# Mutating a minibinder against a putative phage metallopeptidase domain-containing protein

The target is a putative phage metallopeptidase domain-containing protein from the Microgenomates group.

Target sequence, possibly a single domain: MRKKKKWNRVDWREAPEIKLRVKKLIKSLQLDWLPTNRIFCMRSSNSSSRAYARIWGLSRVWQMALEIKPAYIIEVLSNRFDKLSKKEQDKVLLHELVHIPKNFSGSLMPHVRRKGERNFEKRVRELFHIYLKYAGKAG

Starting binder: ESLEDIIAERIAKILGKPPTEEQVKEIMKDMMAFNEEIEKARKDEDDDDDDDDDDFNGSEHNEKKGKKLFNRVLEKLQ

Computed backbone of the complex, before any changes:
């Protein structure tokens, strides 16, 4: 029985439509400390991960090699992410944005402790509730 | 402003010629594979899950791996 993920080749591509949704979230929630030009958005397929989305920091070696400032990559895992409603997709994207540290250092993914995960999820829910309120008024 | 455009511009300056789309994709794969290697190494050490997260998840070790990967990428492009 062949499985496509046996190829070890995750198919990465940039996702400008995800970038637009991330920009809208940031503007609506006034997350002014997140420079959107240094948050890149990608889709993956054939990933072995079971997440809906992940966030990556661009490593320091790559920052130096490409001569760019610290940056982050939000990856949506297309097969799982695309099955969510648009409302749920926005919540997942917001969840990844909340992982980005305020100093925007870029070097490492935020480390999540079990106890801090409950407070983290509460923060995501609070921000998402605010976002839905702004989106309803704009509409 | 895409990451692909940024990679292509910087690699072109390093090589003195524009990279192909396949070369840019391979570089992006190497970047993301490096990040997955870091995540895998972190999970192997975190299987104990005993509050041993004081250790900086092998960042110096991963930086050395990243330098080796980057040098391999440059050699393939030259």

All structures and binding changes here are computational predictions, not measurements.

Step 1. The mutations are p.Met28Phe + p.Phe34Trp, in binder helix 2, where Met28 touches target Met42 and Phe34 touches target Ser59. Computed binding goes up, and this becomes the current lead. Phe28 adds target Trp12 and Ile73, while Trp34 moves onto target Val61 and Trp62. Either larger aromatic side chain may help by covering more nonpolar surface.

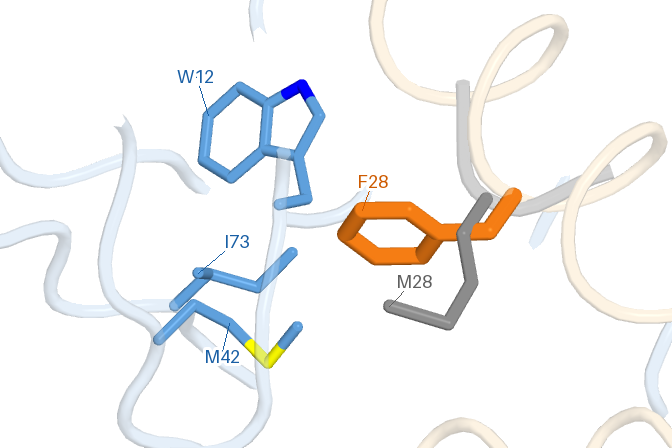
Mutation p.Met28Phe (old side chain gray, new orange) with target Trp12, Met42 and Ile73 (blue). Each close-up shows one of several predicted models, with close polar atoms joined by dashes; only those that persist from model to model count as bonds in the text.

Step 2. In p.Glu39Tyr + p.Leu69Trp, Glu39 (helix 2) starts against target Trp56, and Leu69 (helix 3) grazes target Trp62. Computed binding holds about level, so neither is kept. Tyr39 stays on Trp56 and Trp69 rests on Trp62, but binder Lys13 loses its salt bridge to target Glu67, possibly offsetting any gain.

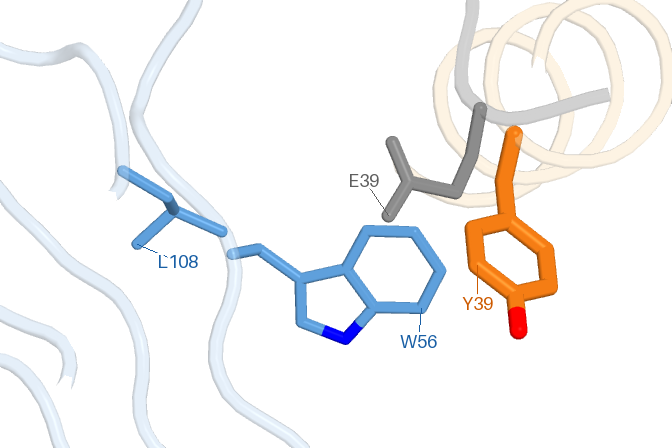
Mutation p.Glu39Tyr with target Trp56 and Leu108.

Step 3. Next is p.Asn35Gln + p.Glu39Lys + p.Asp51Val. Asn35 and Glu39 in helix 2 contact target Trp56; loop residue Asp51 has no stable partner. The set is predicted to boost binding and carries forward. Gln35 hydrogen-bonds to target Ser59, including its backbone, so its extra reach is a plausible cause. Lys39 keeps Trp56 but nears the like-charged target Arg54, and Val51 remains unengaged.

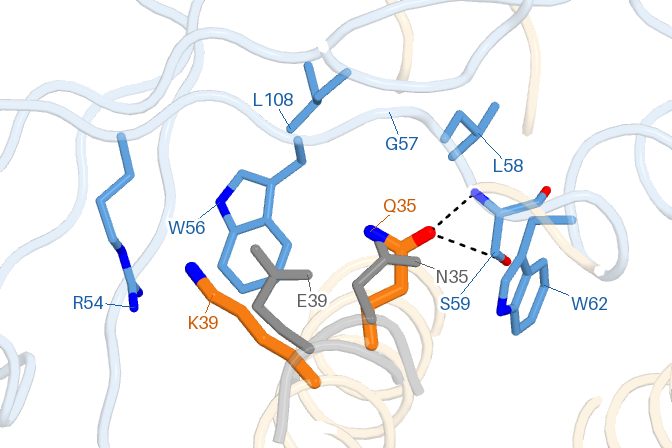
Mutations p.Asn35Gln + p.Glu39Lys with target Arg54, Trp56 and Ser59.

Step 4. Before p.Leu3Phe + p.Phe70His, Leu3 (helix 1) meets target Phe40 and Ile73, and Phe70 (helix 3) meets target Trp62 and Ala65. Computed binding goes up, and both are kept. The binder shifts: Phe3 adds target Leu58 and a backbone hydrogen bond to target Glu14, while His70 hydrogen-bonds to the Ala65 backbone, as phenylalanine's ring cannot. Fuller packing and the new bonds may both contribute.

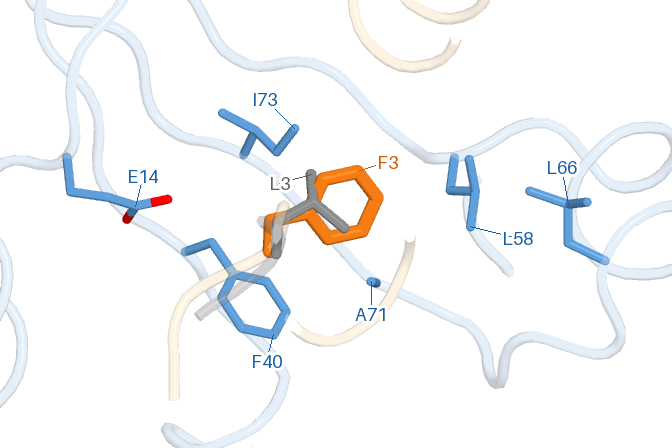
Mutation p.Leu3Phe with target Glu14, Phe40, Leu58 and Ile73.

Step 5. This step applies p.Arg10Phe + p.Asn62Ile. Arg10 (helix 1) forms a salt bridge with target Glu67 and hydrogen-bonds to the backbone of target Leu66; Asn62 (helix 3) touches target Arg60 and Val61. Computed binding goes down, and the current lead stands. In a shifted pose, Ile62 keeps its neighbors, but Phe10 makes neither polar bond, the likely cost.

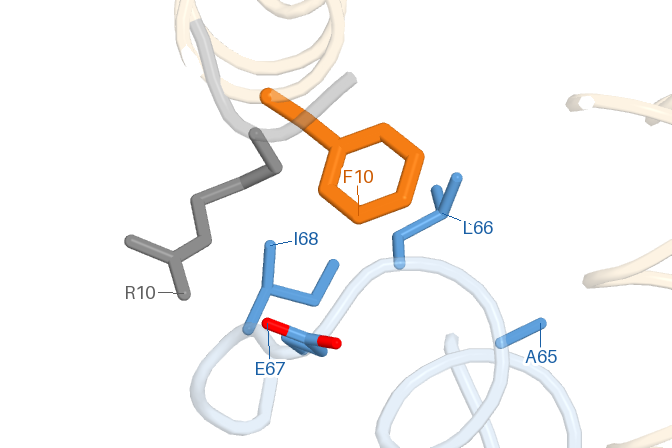
Mutation p.Arg10Phe with target Leu66, Glu67 and Ile68.

Step 6. Helix 2 receives p.Ile27Ala + p.Asp30Gln + p.Met31Ile. All three original residues touch target Trp62, and Met31 also reaches target Leu58 and Leu66. Computed binding goes down sharply, and the set is dropped. The binder shifts, Ala27 and Gln30 disengage, and Ile31 retains only Trp62. Stripping cover from this hydrophobic patch probably explains the loss.

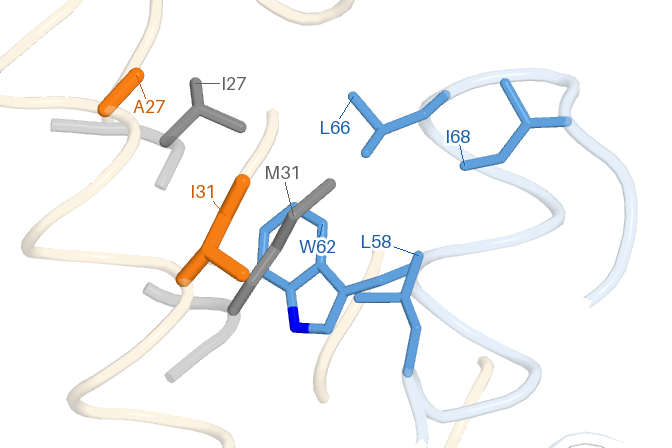
Mutations p.Ile27Ala + p.Met31Ile with target Leu58, Trp62 and Leu66.

Step 7. In p.Lys29Glu + p.Gly66Ala, Lys29 (helix 2) initially brushes target Val10, and Gly66 (helix 3) skims target Val61, Met64 and Ala65. The pair is predicted to boost binding and joins the current lead. Glu29 forms a salt bridge with target Arg9, and Ala66 settles against the residues glycine skimmed. Charge pairing, the added methyl group or both may be responsible.

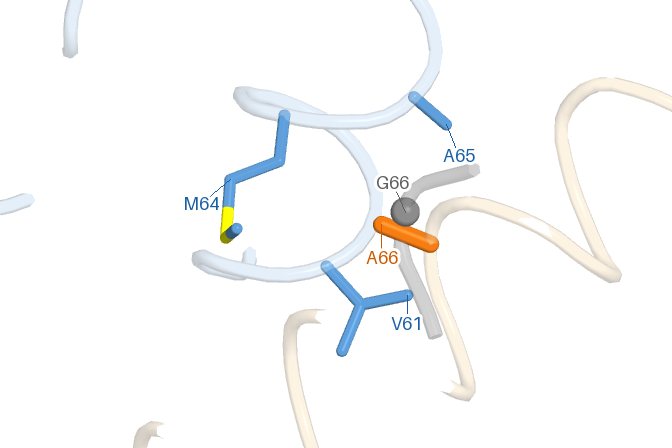
Mutation p.Gly66Ala with target Val61, Met64 and Ala65.

Step 8. Here p.Asp30Gln + p.Met31Ile alters helix 2, where both residues contact target Trp62 and Met31 also meets target Leu58. Computed binding goes down; neither is kept. Both still touch Trp62, but Ile31 misses Leu58, and binder Glu29 loses its salt bridge. Branched isoleucine seems to lack methionine's reach, though Gln30 may share the blame.

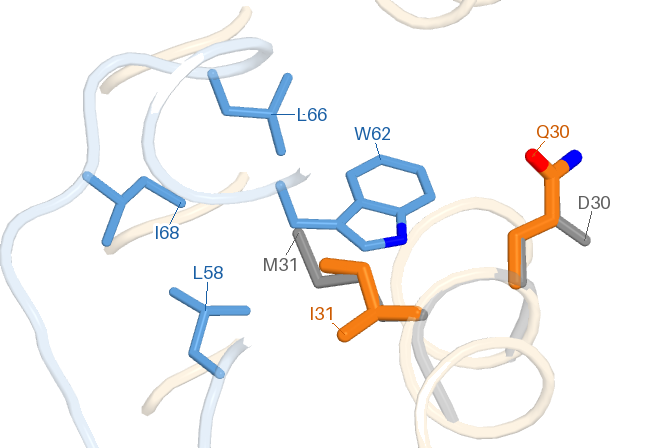
Mutations p.Asp30Gln + p.Met31Ile with target Leu58 and Trp62.

Step 9. Also in helix 2, p.Lys25Met + p.Asp30Gln replaces a lysine lying against target Arg9 and the aspartate on target Trp62. This is predicted to diminish binding and is dropped. Met25 removes a like-charge pairing but hardly reaches Arg9, while Gln30 keeps Trp62. Lost packing at position 25 or lost charge at 30 could outweigh the relief.

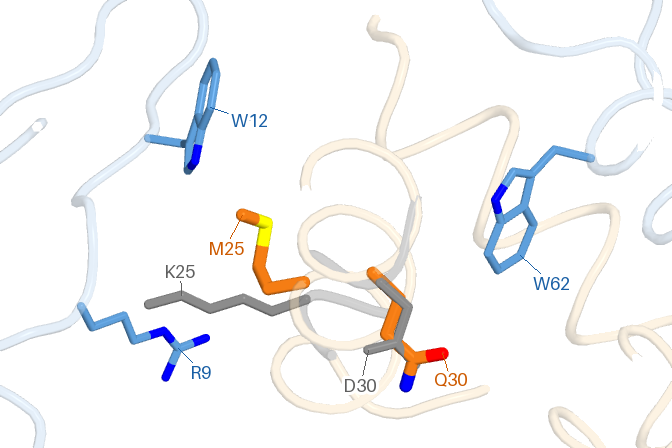
Mutations p.Lys25Met + p.Asp30Gln with target Arg9, Trp12 and Trp62.

Step 10. The pair p.Phe28Gln + p.Arg42His falls in helix 2. Phe28 sits against target Trp12, Met42 and Ile73, and Arg42 grazes target Leu108. Computed binding goes down, leaving the current lead in place. Gln28 holds only Met42, and His42 has no lasting contact. A polar amide probably fills this nonpolar site poorly.

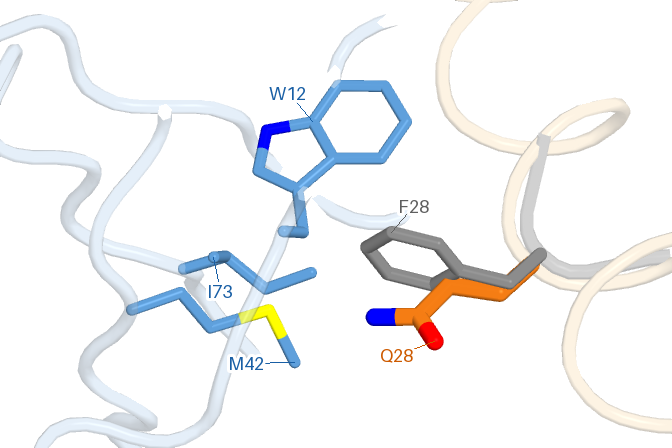
Mutation p.Phe28Gln with target Trp12, Met42 and Ile73.

Step 11. Before p.Ile6Glu + p.Asn62Leu, Ile6 (helix 1) touches target Phe40 and Ile68, and Asn62 (helix 3) touches target Val61. Predicted binding is essentially unchanged, and neither is adopted. Glu6 trades its packing for a salt bridge to target Arg38, and Leu62 moves to target Arg60. Binder Lys13 replaces Arg10 in pairing with target Glu67. Gains and losses appear to cancel.

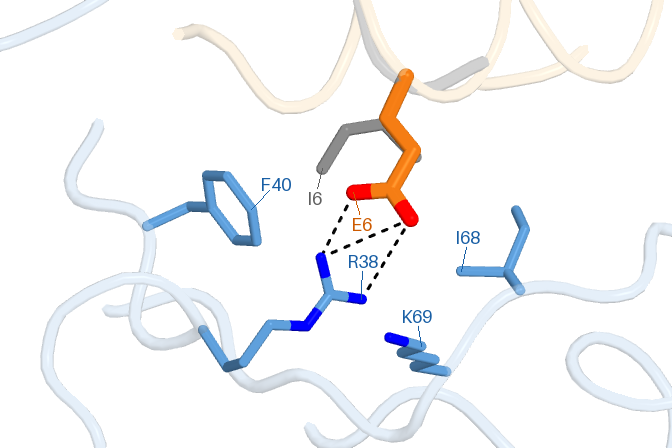
Mutation p.Ile6Glu with target Arg38, Phe40 and Ile68.

Step 12. Next, p.Ile6Leu + p.Trp34Phe changes the same isoleucine and the helix 2 tryptophan covering target Val61 and Trp62. The pair is predicted to diminish binding and is discarded. Both replacements keep their partners, and Phe34 adds target Ser59, so local contacts explain little. Elsewhere, binder Phe3, Phe28 and Leu69 lose some packing, suggesting a looser fit.

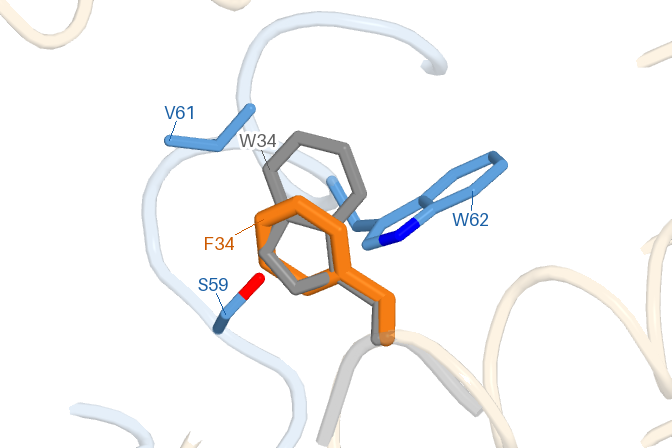
Mutation p.Trp34Phe with target Ser59, Val61 and Trp62.

Step 13. The set p.Ile14Leu + p.Met31Ile + p.Ala66Ile spans all three helices. Ile14 touches target Leu66; Met31, target Leu58 and Trp62; and Ala66, target Val61, Met64 and Ala65. Computed binding goes down steeply, and none is kept. Leu14 only brushes Leu66, Ile31 again misses Leu58, and Ile66 loses Ala65. Isoleucine may be too bulky at 66, but its effect is not isolated.

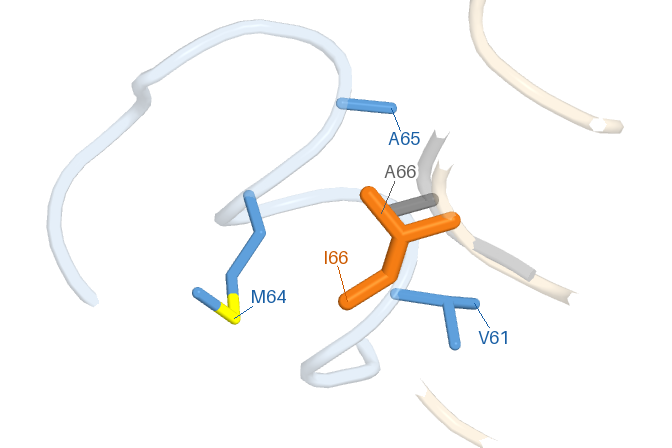
Mutation p.Ala66Ile with target Val61, Met64 and Ala65.

Step 14. Helix 2 takes p.Phe28His + p.Lys39Pro. Phe28 contacts target Trp12, Met42 and Ile73; Lys39 touches target Trp56 and hydrogen-bonds to the backbone of target Ile55. Computed binding goes down, so the current lead stays. The binder repositions, His28 retains only Met42, and Pro39 merely grazes target Pro110. Histidine may be too polar here, and proline may distort the helix.

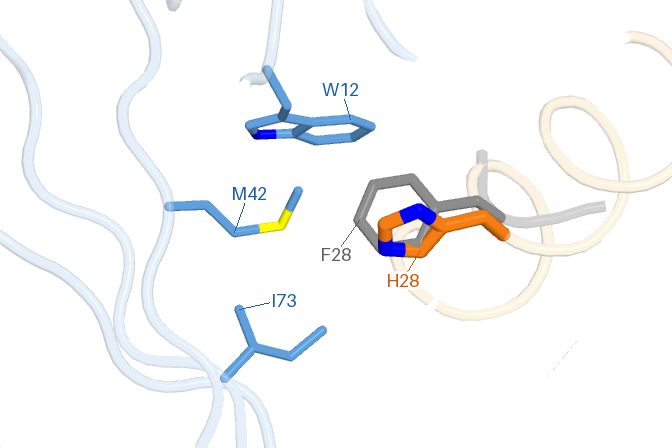
Mutation p.Phe28His with target Trp12, Met42 and Ile73.

Step 15. In helix 1, p.Ile6Ala + p.Arg10Tyr replaces the isoleucine on target Phe40 and Ile68 and the arginine bonded to target Leu66 and Glu67. The pair is predicted to diminish binding greatly and is dropped. Ala6 scarcely reaches Phe40, while Tyr10 lies against Glu67 and Ile68 without polar bonds. The two losses probably compound.

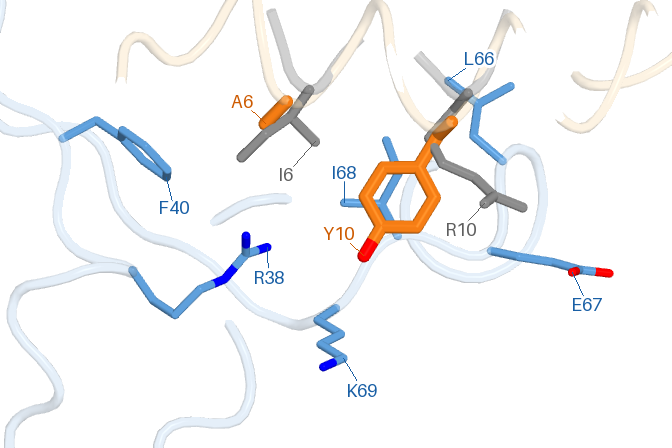
Mutations p.Ile6Ala + p.Arg10Tyr with target Phe40, Leu66, Glu67 and Ile68.

Step 16. In helix 3, p.Lys65Tyr + p.Leu69Ser changes two residues touching target Val61; Leu69 also meets target Trp62 and Ala65. Computed binding goes down sharply, and neither is kept. Tyr65 stays on Val61, but Ser69 holds only Trp62, which binder Ile27 and Asp30 no longer contact. Small, polar serine likely undermines the cluster around that tryptophan.

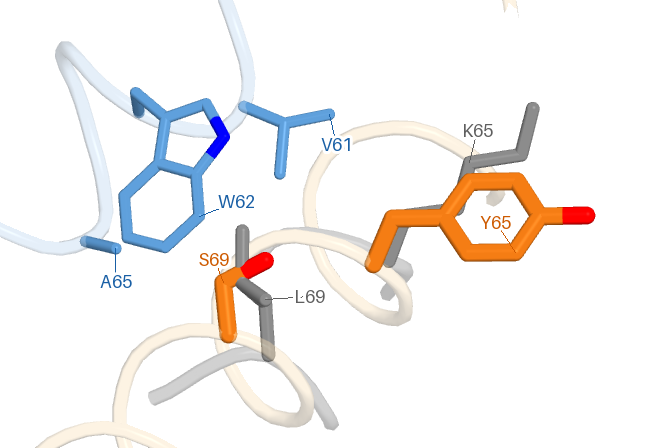
Mutations p.Lys65Tyr + p.Leu69Ser with target Val61, Trp62 and Ala65.

The best design is the lead from step 7, with predicted binding far above the start and a confidently modelled interface. It carries p.Leu3Phe + p.Met28Phe + p.Lys29Glu + p.Phe34Trp + p.Asn35Gln + p.Glu39Lys + p.Asp51Val + p.Gly66Ala + p.Phe70His.

Final binder: ESFEDIIAERIAKILGKPPTEEQVKEIFEDMMAWQEEIKKARKDEDDDDDVDDDDFNGSEHNEKKAKKLHNRVLEKLQ

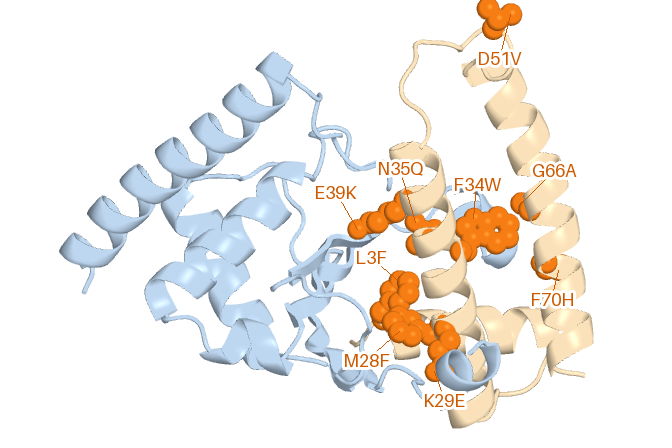
The final complex, with the target pale blue, the binder pale orange and mutated side chains as orange spheres.

The predictions favor broad hydrophobic cover of this target, although mutations always come in groups, so individual roles are inferred. Binder Ile27, Met31, Trp34 and Leu69 surround target Trp62. Binder Phe28 suits the target's Trp12, Met42 and Ile73 patch, binder Phe3 and Ile6 cover target Phe40, and a small alanine fits at binder position 66.

Around this core, the predictions favor matched polar groups: binder Arg10 with target Glu67, binder Glu29 with target Arg9, and hydrogen bonds from binder Gln35 and His70 to target Ser59 and Ala65, respectively. In the binder, they argue against aromatics at 10, polar residues at 28 or 69, alanine at 6 or 27, isoleucine at 31 or 66, glutamine at 30 and proline at 39.